Mutating a minibinder against a phage tail assembly protein

The starting design was a 64-residue minibinder that laid two helices against a largely helical surface of a phage tail assembly protein from Burkholderiales. All structures and effects on binding described here were computed by a predictive model, and none was measured at the bench.

Target sequence: MEPITHTLKHPVELKNKDGDVIETITELQLKRFKGADIRAIGNAKSKGEGEMMAVMISRSAGIPPSTFDQLDGEDVTEVGVLVAGFIGGALQIGVT

Starting binder sequence: MARSFSREEMRRILRRMERYFEEIERRAERARRDDGGDEDEIEELEILKDALKIVMSALERALR

Folding the sequences together gives this model.
Amino acid sequence: MEPITHTLKHPVELKNKDGDVIETITELQLKRFKGADIRAIGNAKSKGEGEMMAVMISRSAGIPPSTFDQLDGEDVTEVGVLVAGFIGGALQIGVT
Amino acid sequence: MARSFSREEMRRILRRMERYFEEIERRAERARRDDGGDEDEIEELEILKDALKIVMSALERALR
């Protein structure tokens, strides 16, 4: 398993209930899918394309939905492309 | 900042994803032809194809 590190163009600040920044996420570690992740992606299909994208990225990045919801759209697009690349790799297709 | 990928790069990525899509279709077709083919594998391949299509559709819209 070879995770990909993606540096966010728009870091995400995680805050506590008082508004204090407790963590700043500057990069995501994107991992290949296990069978449970694929099932979760399939289960999201009935909720629409947006939910499928959210589940696909959240499972790969190991982040909760609340963190995904804070990602900038530019980063979502870039991460989506990278994670879709894992589909080719997971099927043992050459990637370039 | 408008886009992180140039239009040319988006076209290259889309072509690579089309290759992935075609390979998934070939694998699913082979799995269906096998006597006693693995239904779980076929379902997983279809899910991966749907996920890939979402990213491909987004790239196609961005290119138009």
């Amino acid at each position: 398993m070879e995770p990909i590190t993606h540096t966010l163009k728009h870091p995400v600040e995680l805050k506590n209930k008082d508004g204090d920044v407790i963590e700043t996420i500057t990069e995501l570690q994107l991992k290949r899918f296990k069978g449970a992740d694929i099932r979760a992606i399939g289960n999201a299909k009935s909720k629409g394309e947006g939910e499928m994208m959210a589940v696909m990225i959240s499972r790969s990045a190991g982040i909760p939905p609340s963190t995904f919801d804070q990602l900038d759209g530019e980063d979502v697009t870039e991460v989506g492309v990278l994670v879709a690349g894992f589909i080719g790799g997971a099927l043992q297709i050459g990637v370039t | 900042m408008a886009r992180s990928f140039s239009r040319e790069e988006m076209r290259r990525i889309l072509r690579r994803m089309e290759r992935y899509f075609e390979e998934i279709e070939r694998r699913a077709e082979r799995a269906r032809r096998d006597d006693g083919g693995d239904e779980d594998e076929i379902e997983e391949l279809e899910i991966l194809k749907d996920a890939l299509k979402i990213v491909m559709s987004a790239l196609e819209r961005a290119l138009r």

On the binder's first helix, F5, I13 and M17 gathered around target V81, while Y20, E23, I24 and R27 followed the target stretch from G88 to V95. On the second, I47 and L48 met target I38, V55 and L59 met target V81, and D50 formed a salt bridge with target K45. Each candidate was made from the best design so far, called the parent, and compared with it. Mutations always refer to the binder.

The first candidate, E23Y+I24E+A51V, underperformed the parent in silico. It could not be placed reliably on the target. Binder A51 had sat just within reach of target I41, M52, M56 and I87, so valine may have crowded that space. I24E also put a charge where a hydrophobic side chain had met target L91.

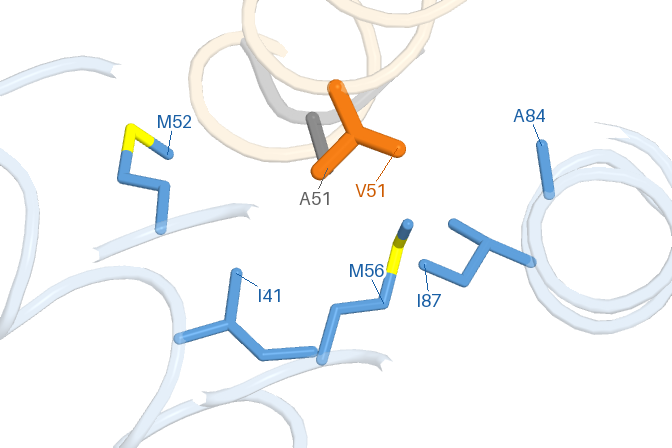
A51V is shown near target I41, M52, M56 and I87, with the old side chain gray, the new one orange and target residues blue. The close-ups each come from a single predicted structure, whose polar contacts are dashed; the text follows the consensus of the predictions, so the two can differ.

Y20L+L52K underperformed by a wide margin in silico, again without a dependable binding arrangement. In the parent, binder Y20 had rested on target G88, I93 and V95, and binder L52 on target I87. Burying lysine against that isoleucine was plausibly costly, although its effect could not be separated from losing the aromatic ring.

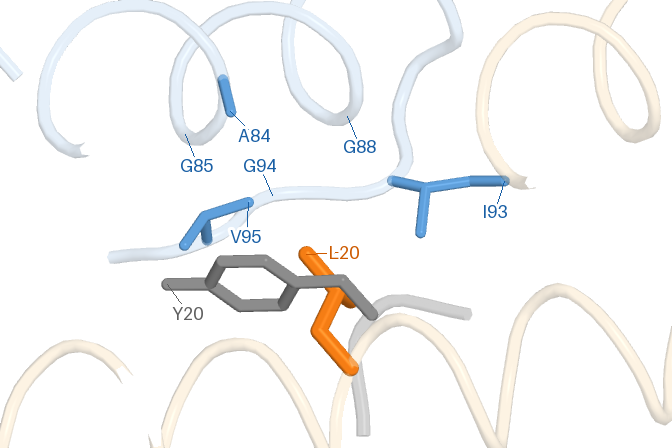
Y20L is shown with target G88, I93 and V95.

F5G+Y20D+I54V outperformed the starting design in silico and became the parent. Glycine gave up the contacts of binder F5 with target E78 and V81, and binder D20 kept only target G88 from the tyrosine's partners. Binder V54 still touched target E49, M52 and M53. The binder shifted, parting its E23 from target I93 but bringing its A51 onto target M56 and its V55 onto target M53 and M56. The smaller side chains may together have let the second helix settle against these methionines.

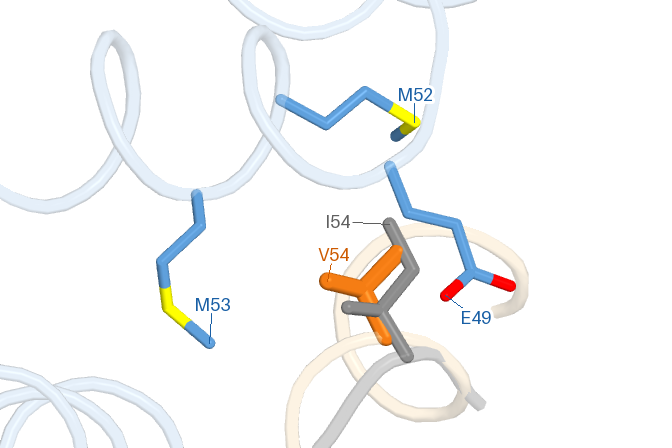
I54V is shown beside target E49, M52 and M53.

E44K+V54P+V55T underperformed this new parent in silico. Binder K44 left target I38, binder P54 lost target M52, and binder T55 retained target G80 and V81 but lost M53, M56 and A84. Binder A51 also came off target M56, although binder D50 gained target M52. Proline disrupts a helix's hydrogen bonding and threonine is more polar than valine, so either could have loosened this hydrophobic patch.

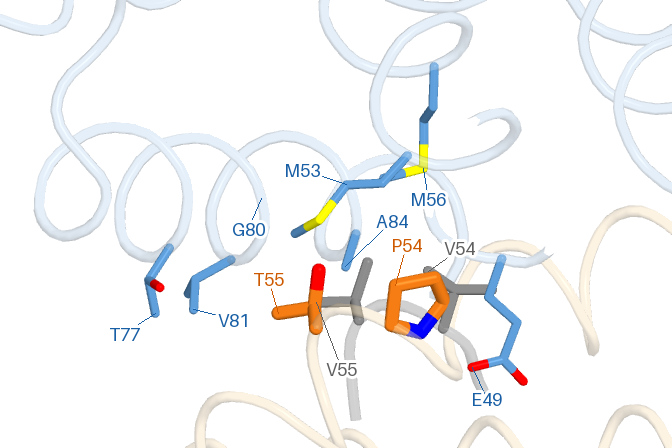
V55T and V54P are shown with target E49, M53, M56, V81 and A84.

With E23M+I47A+A51K+A58N, the design underperformed heavily in silico, and its position on the target was uncertain. Binder I47 had covered target I38, I41 and G42, a surface that alanine would struggle to span. A51K placed a long, charged side chain where a methyl group had met target M56, again suggesting a shortage of room.

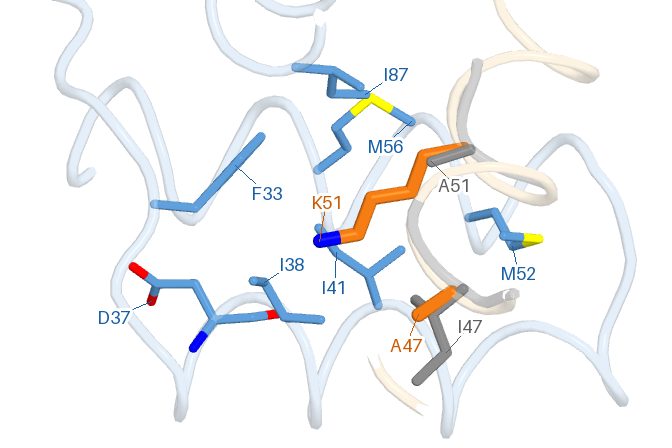
A51K and I47A are overlaid on the parent's pose near target I38, I41, M52 and M56.

R30L+A51I+V54K+V55Y also greatly underperformed in silico and yielded no trustworthy complex. Binder R30 had made no lasting contact, but binder A51, V54 and V55 had collectively covered target M52, M53 and M56. Enlarging all three probably kept the helix from approaching closely. A hydrophobic surface does not necessarily have space for more bulk.

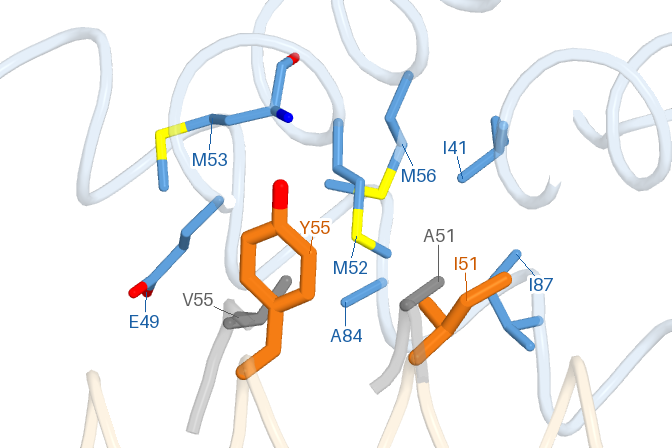
V55Y and A51I are shown among target M52, M53, M56 and I87.

I24V+R27W+E44D+L48Y underperformed sharply in silico. Binder W27 lost the arginine's hydrogen bond to the backbone of target L91. In a shifted pose, binder D44 and Y48 left target I38, with the tyrosine lying against target I87, G88, L91 and I93, and binder V24 meeting target V95. Binder I47 lost target I41 and binder A51 lost target M56, so the new aromatic contacts apparently did not compensate for displacing the second helix.

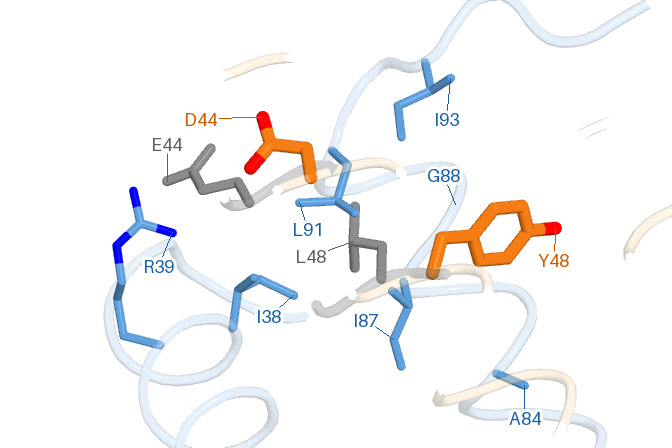
L48Y and E44D are shown with target I38, I87, L91 and I93.

I13V+R27G performed about level with the parent in silico and was not kept. Binder V13 still reached target V81. Glycine removed the packing and hydrogen bond between binder R27 and target L91, while binder L48 picked up a contact with that leucine. The arginine therefore seemed dispensable in this setting.

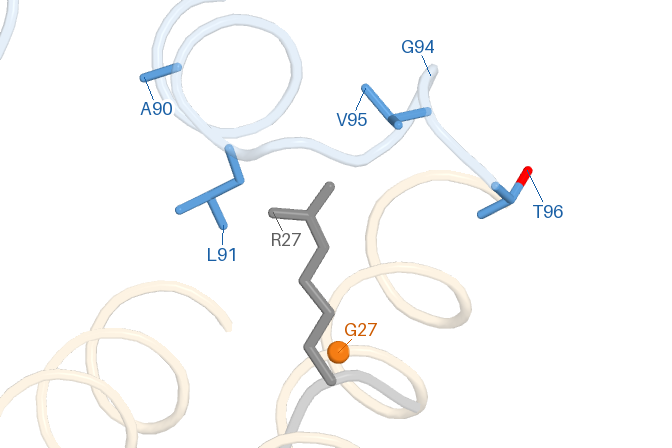
R27G is shown near target A90, L91 and G94.

M1S+L59I outperformed the parent in silico, and both mutations were carried forward. Binder position 1 had no persistent contact before or after. Binder I59 touched target V81 as leucine had, while binder V55 lost its contact with that valine. Isoleucine branches closer to the backbone and may have fitted differently, but the contacts did not explain the gain.

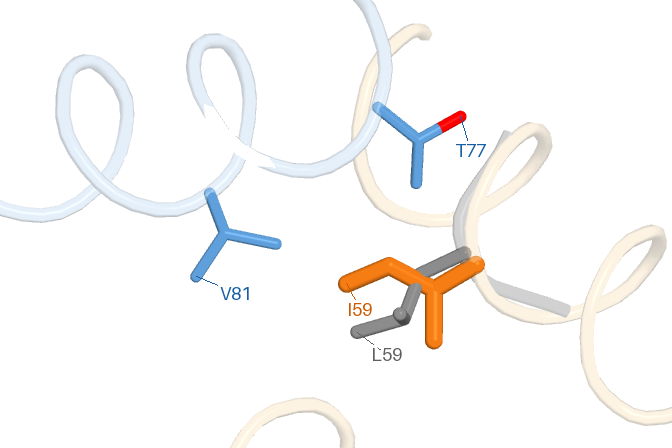
L59I is shown beside target T77 and V81.

R27E+E44R+L45I+I59N underperformed substantially in silico. Binder N59 only grazed target V81, which binder M17 also lost, and binder E27 no longer engaged target L91. Binder R44 stayed on target I38, and binder I45 merely brushed target L91. Since removing binder R27 had been tolerated earlier, likelier causes included the new negative charge there and a polar amide facing target V81.

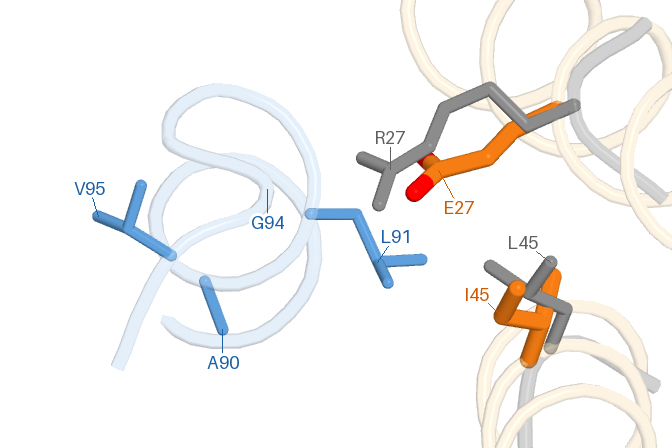
R27E and L45I are shown with target A90, L91, G94 and V95.

The candidate D20P+E23G+I47V+D50S fell far short, underperforming the parent in silico. Binder D20 and E23, by then both against target L91, lost that contact on mutation, and binder M17 and R27 lost interactions too. Proline and glycine may have destabilized the first helix. Binder V47 preserved the isoleucine's contacts, while binder S50 touched target M52 but replaced the salt bridge to target K45 with a hydrogen bond.

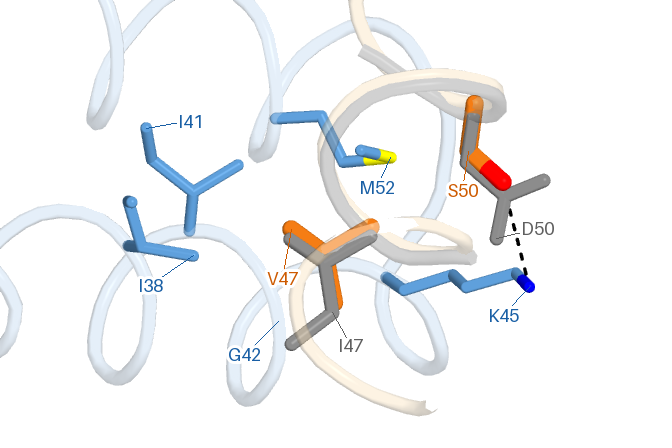
I47V and D50S are shown with target I38, I41, G42, K45 and M52.

S6Q+G37R roughly matched the parent in silico and was set aside. Neither binder position, one in the first helix and one in a loop, engaged the target consistently with either side chain, which fitted the neutral result.

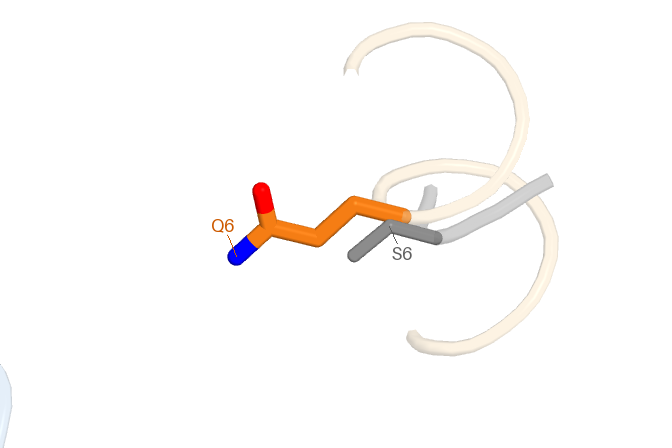
S6Q is shown with no target residue near enough to draw.

L48S+D50E underperformed severely in silico. Serine scarcely reached target I38 and I87, which binder L48 had bridged. Binder E50 still lay against target K45 but formed no salt bridge, suggesting that the pairing depended on side-chain length as well as charge. A new salt bridge joined binder D40 to target R39, but the first helix lost contacts with target V81 and L91.

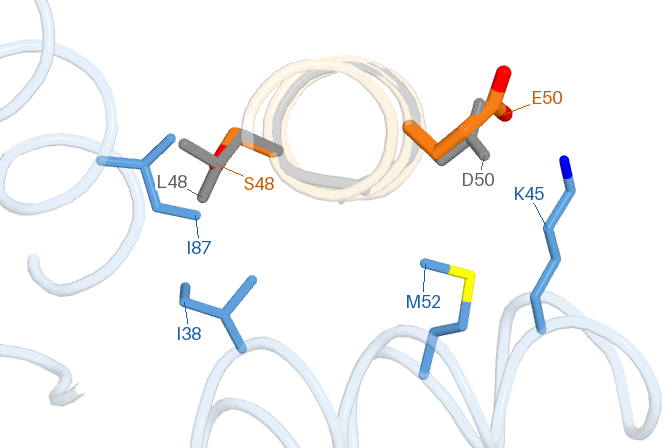
D50E and L48S are shown with target I38, K45, M52 and I87.

R3S+M10Y+I47T+L48K outperformed the parent in silico and replaced it. Binder T47 kept target I38, I41 and G42, while binder K48 released target I38 but retained I87, presumably through lysine's hydrocarbon stem. Binder Y10 skimmed target T77, E78 and V81, and binder S3 stayed clear of the interface. The pose moved, restoring binder V55 to target V81 while binder M17 and I24 lost contacts. These exchanges offered no clear explanation for the improvement.

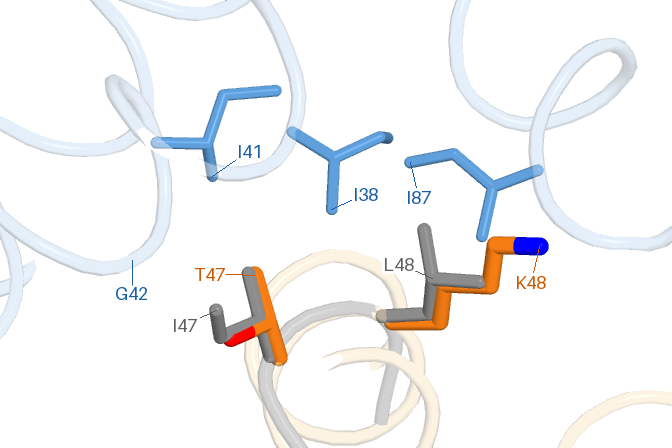
I47T and L48K are shown beside target I38, I41, G42 and I87.

R16L+G36R+E41L+S57N outperformed that parent in silico and was adopted in turn. Where arginine had hardly reached the target, binder L16 nestled against target A90, L91 and G94. Nearby, binder M17 gained target L91, and binder R12 and D20 formed hydrogen bonds to the backbone of target G94 and G89, respectively. Binder N57, longer than serine, made a hydrogen bond to target E49, while binder R36 and L41 made no stable contact. Both the hydrophobic packing and the polar bonds may have helped, but no mutation was tested alone.

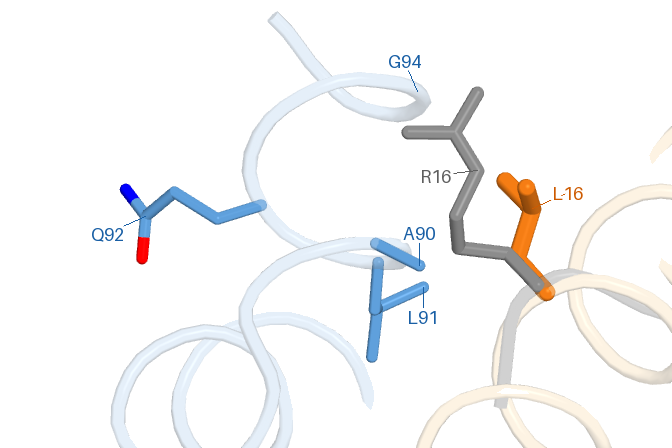
R16L is shown with target A90, L91, Q92 and G94.

Y10H+K48N+D50H+L52M strongly underperformed in silico. Binder H10 lost target T77, and binder H50 stayed against target K45 and M52 without the salt bridge. Binder positions 48 and 52 both kept target I87, but the new methionine lost target A84. Binder A51 and V55 also separated from target M56, and binder R12 lost its hydrogen bond, suggesting that the disturbance spread across both helices.

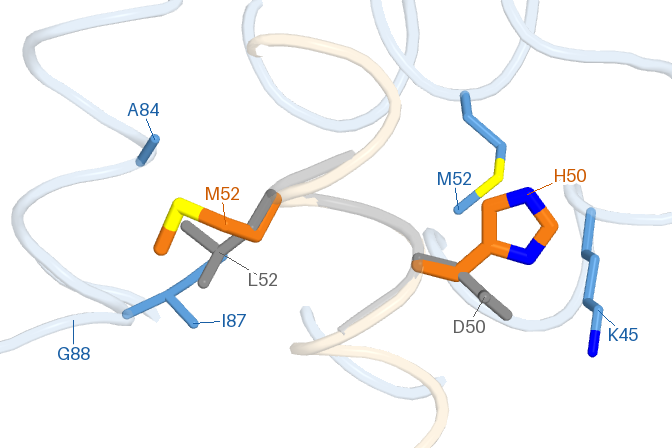
D50H and L52M are shown near target K45, M52, A84 and I87.

The best design overall was therefore the one produced by R16L+G36R+E41L+S57N, which also inherited F5G+Y20D+I54V, M1S+L59I and R3S+M10Y+I47T+L48K. It far outperformed the starting design in silico, and its interface was predicted with confidence.

Final binder sequence: SASSGSREEYRRILRLMERDFEEIERRAERARRDDRGDEDLIEELETKKDALKVVMNAIERALR

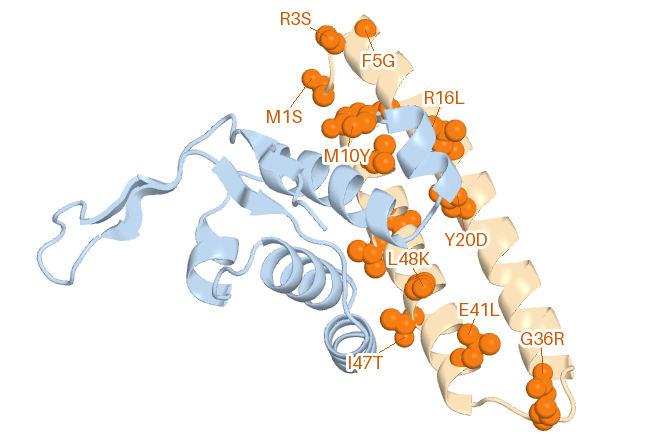
The final complex is shown with the target pale blue, the binder pale orange and side chains that differ from the start as orange spheres.

Against this target, the predictions favored compact hydrophobic side chains at the center of the second helix: binder A51, V54 and V55 over target M52, M53 and M56. Around them, binder L52 covered target A84 and I87, and binder I13 and I59 covered target V81. Binder position 47 accommodated branched isoleucine or threonine, and position 48 accommodated leucine or lysine, both offering hydrocarbon to target I87.

The favored polar arrangement paired binder D50 with target K45, and binder N57 and R61 with target E49. Every candidate that replaced that aspartate lost its salt bridge and fared much worse. On the first helix, the preferred design set L16 and M17 against target L91 and Y10 against target T77, with binder R12 and D20 bonding to the target backbone.

The predictions disfavored candidates that enlarged binder A51, put lysine at binder positions 52 or 54, made binder positions 55 or 59 polar, or introduced proline into either helix. Because mutations always arrived in groups, these preferences remained inferences, best supported where different substitutions at one position pointed the same way.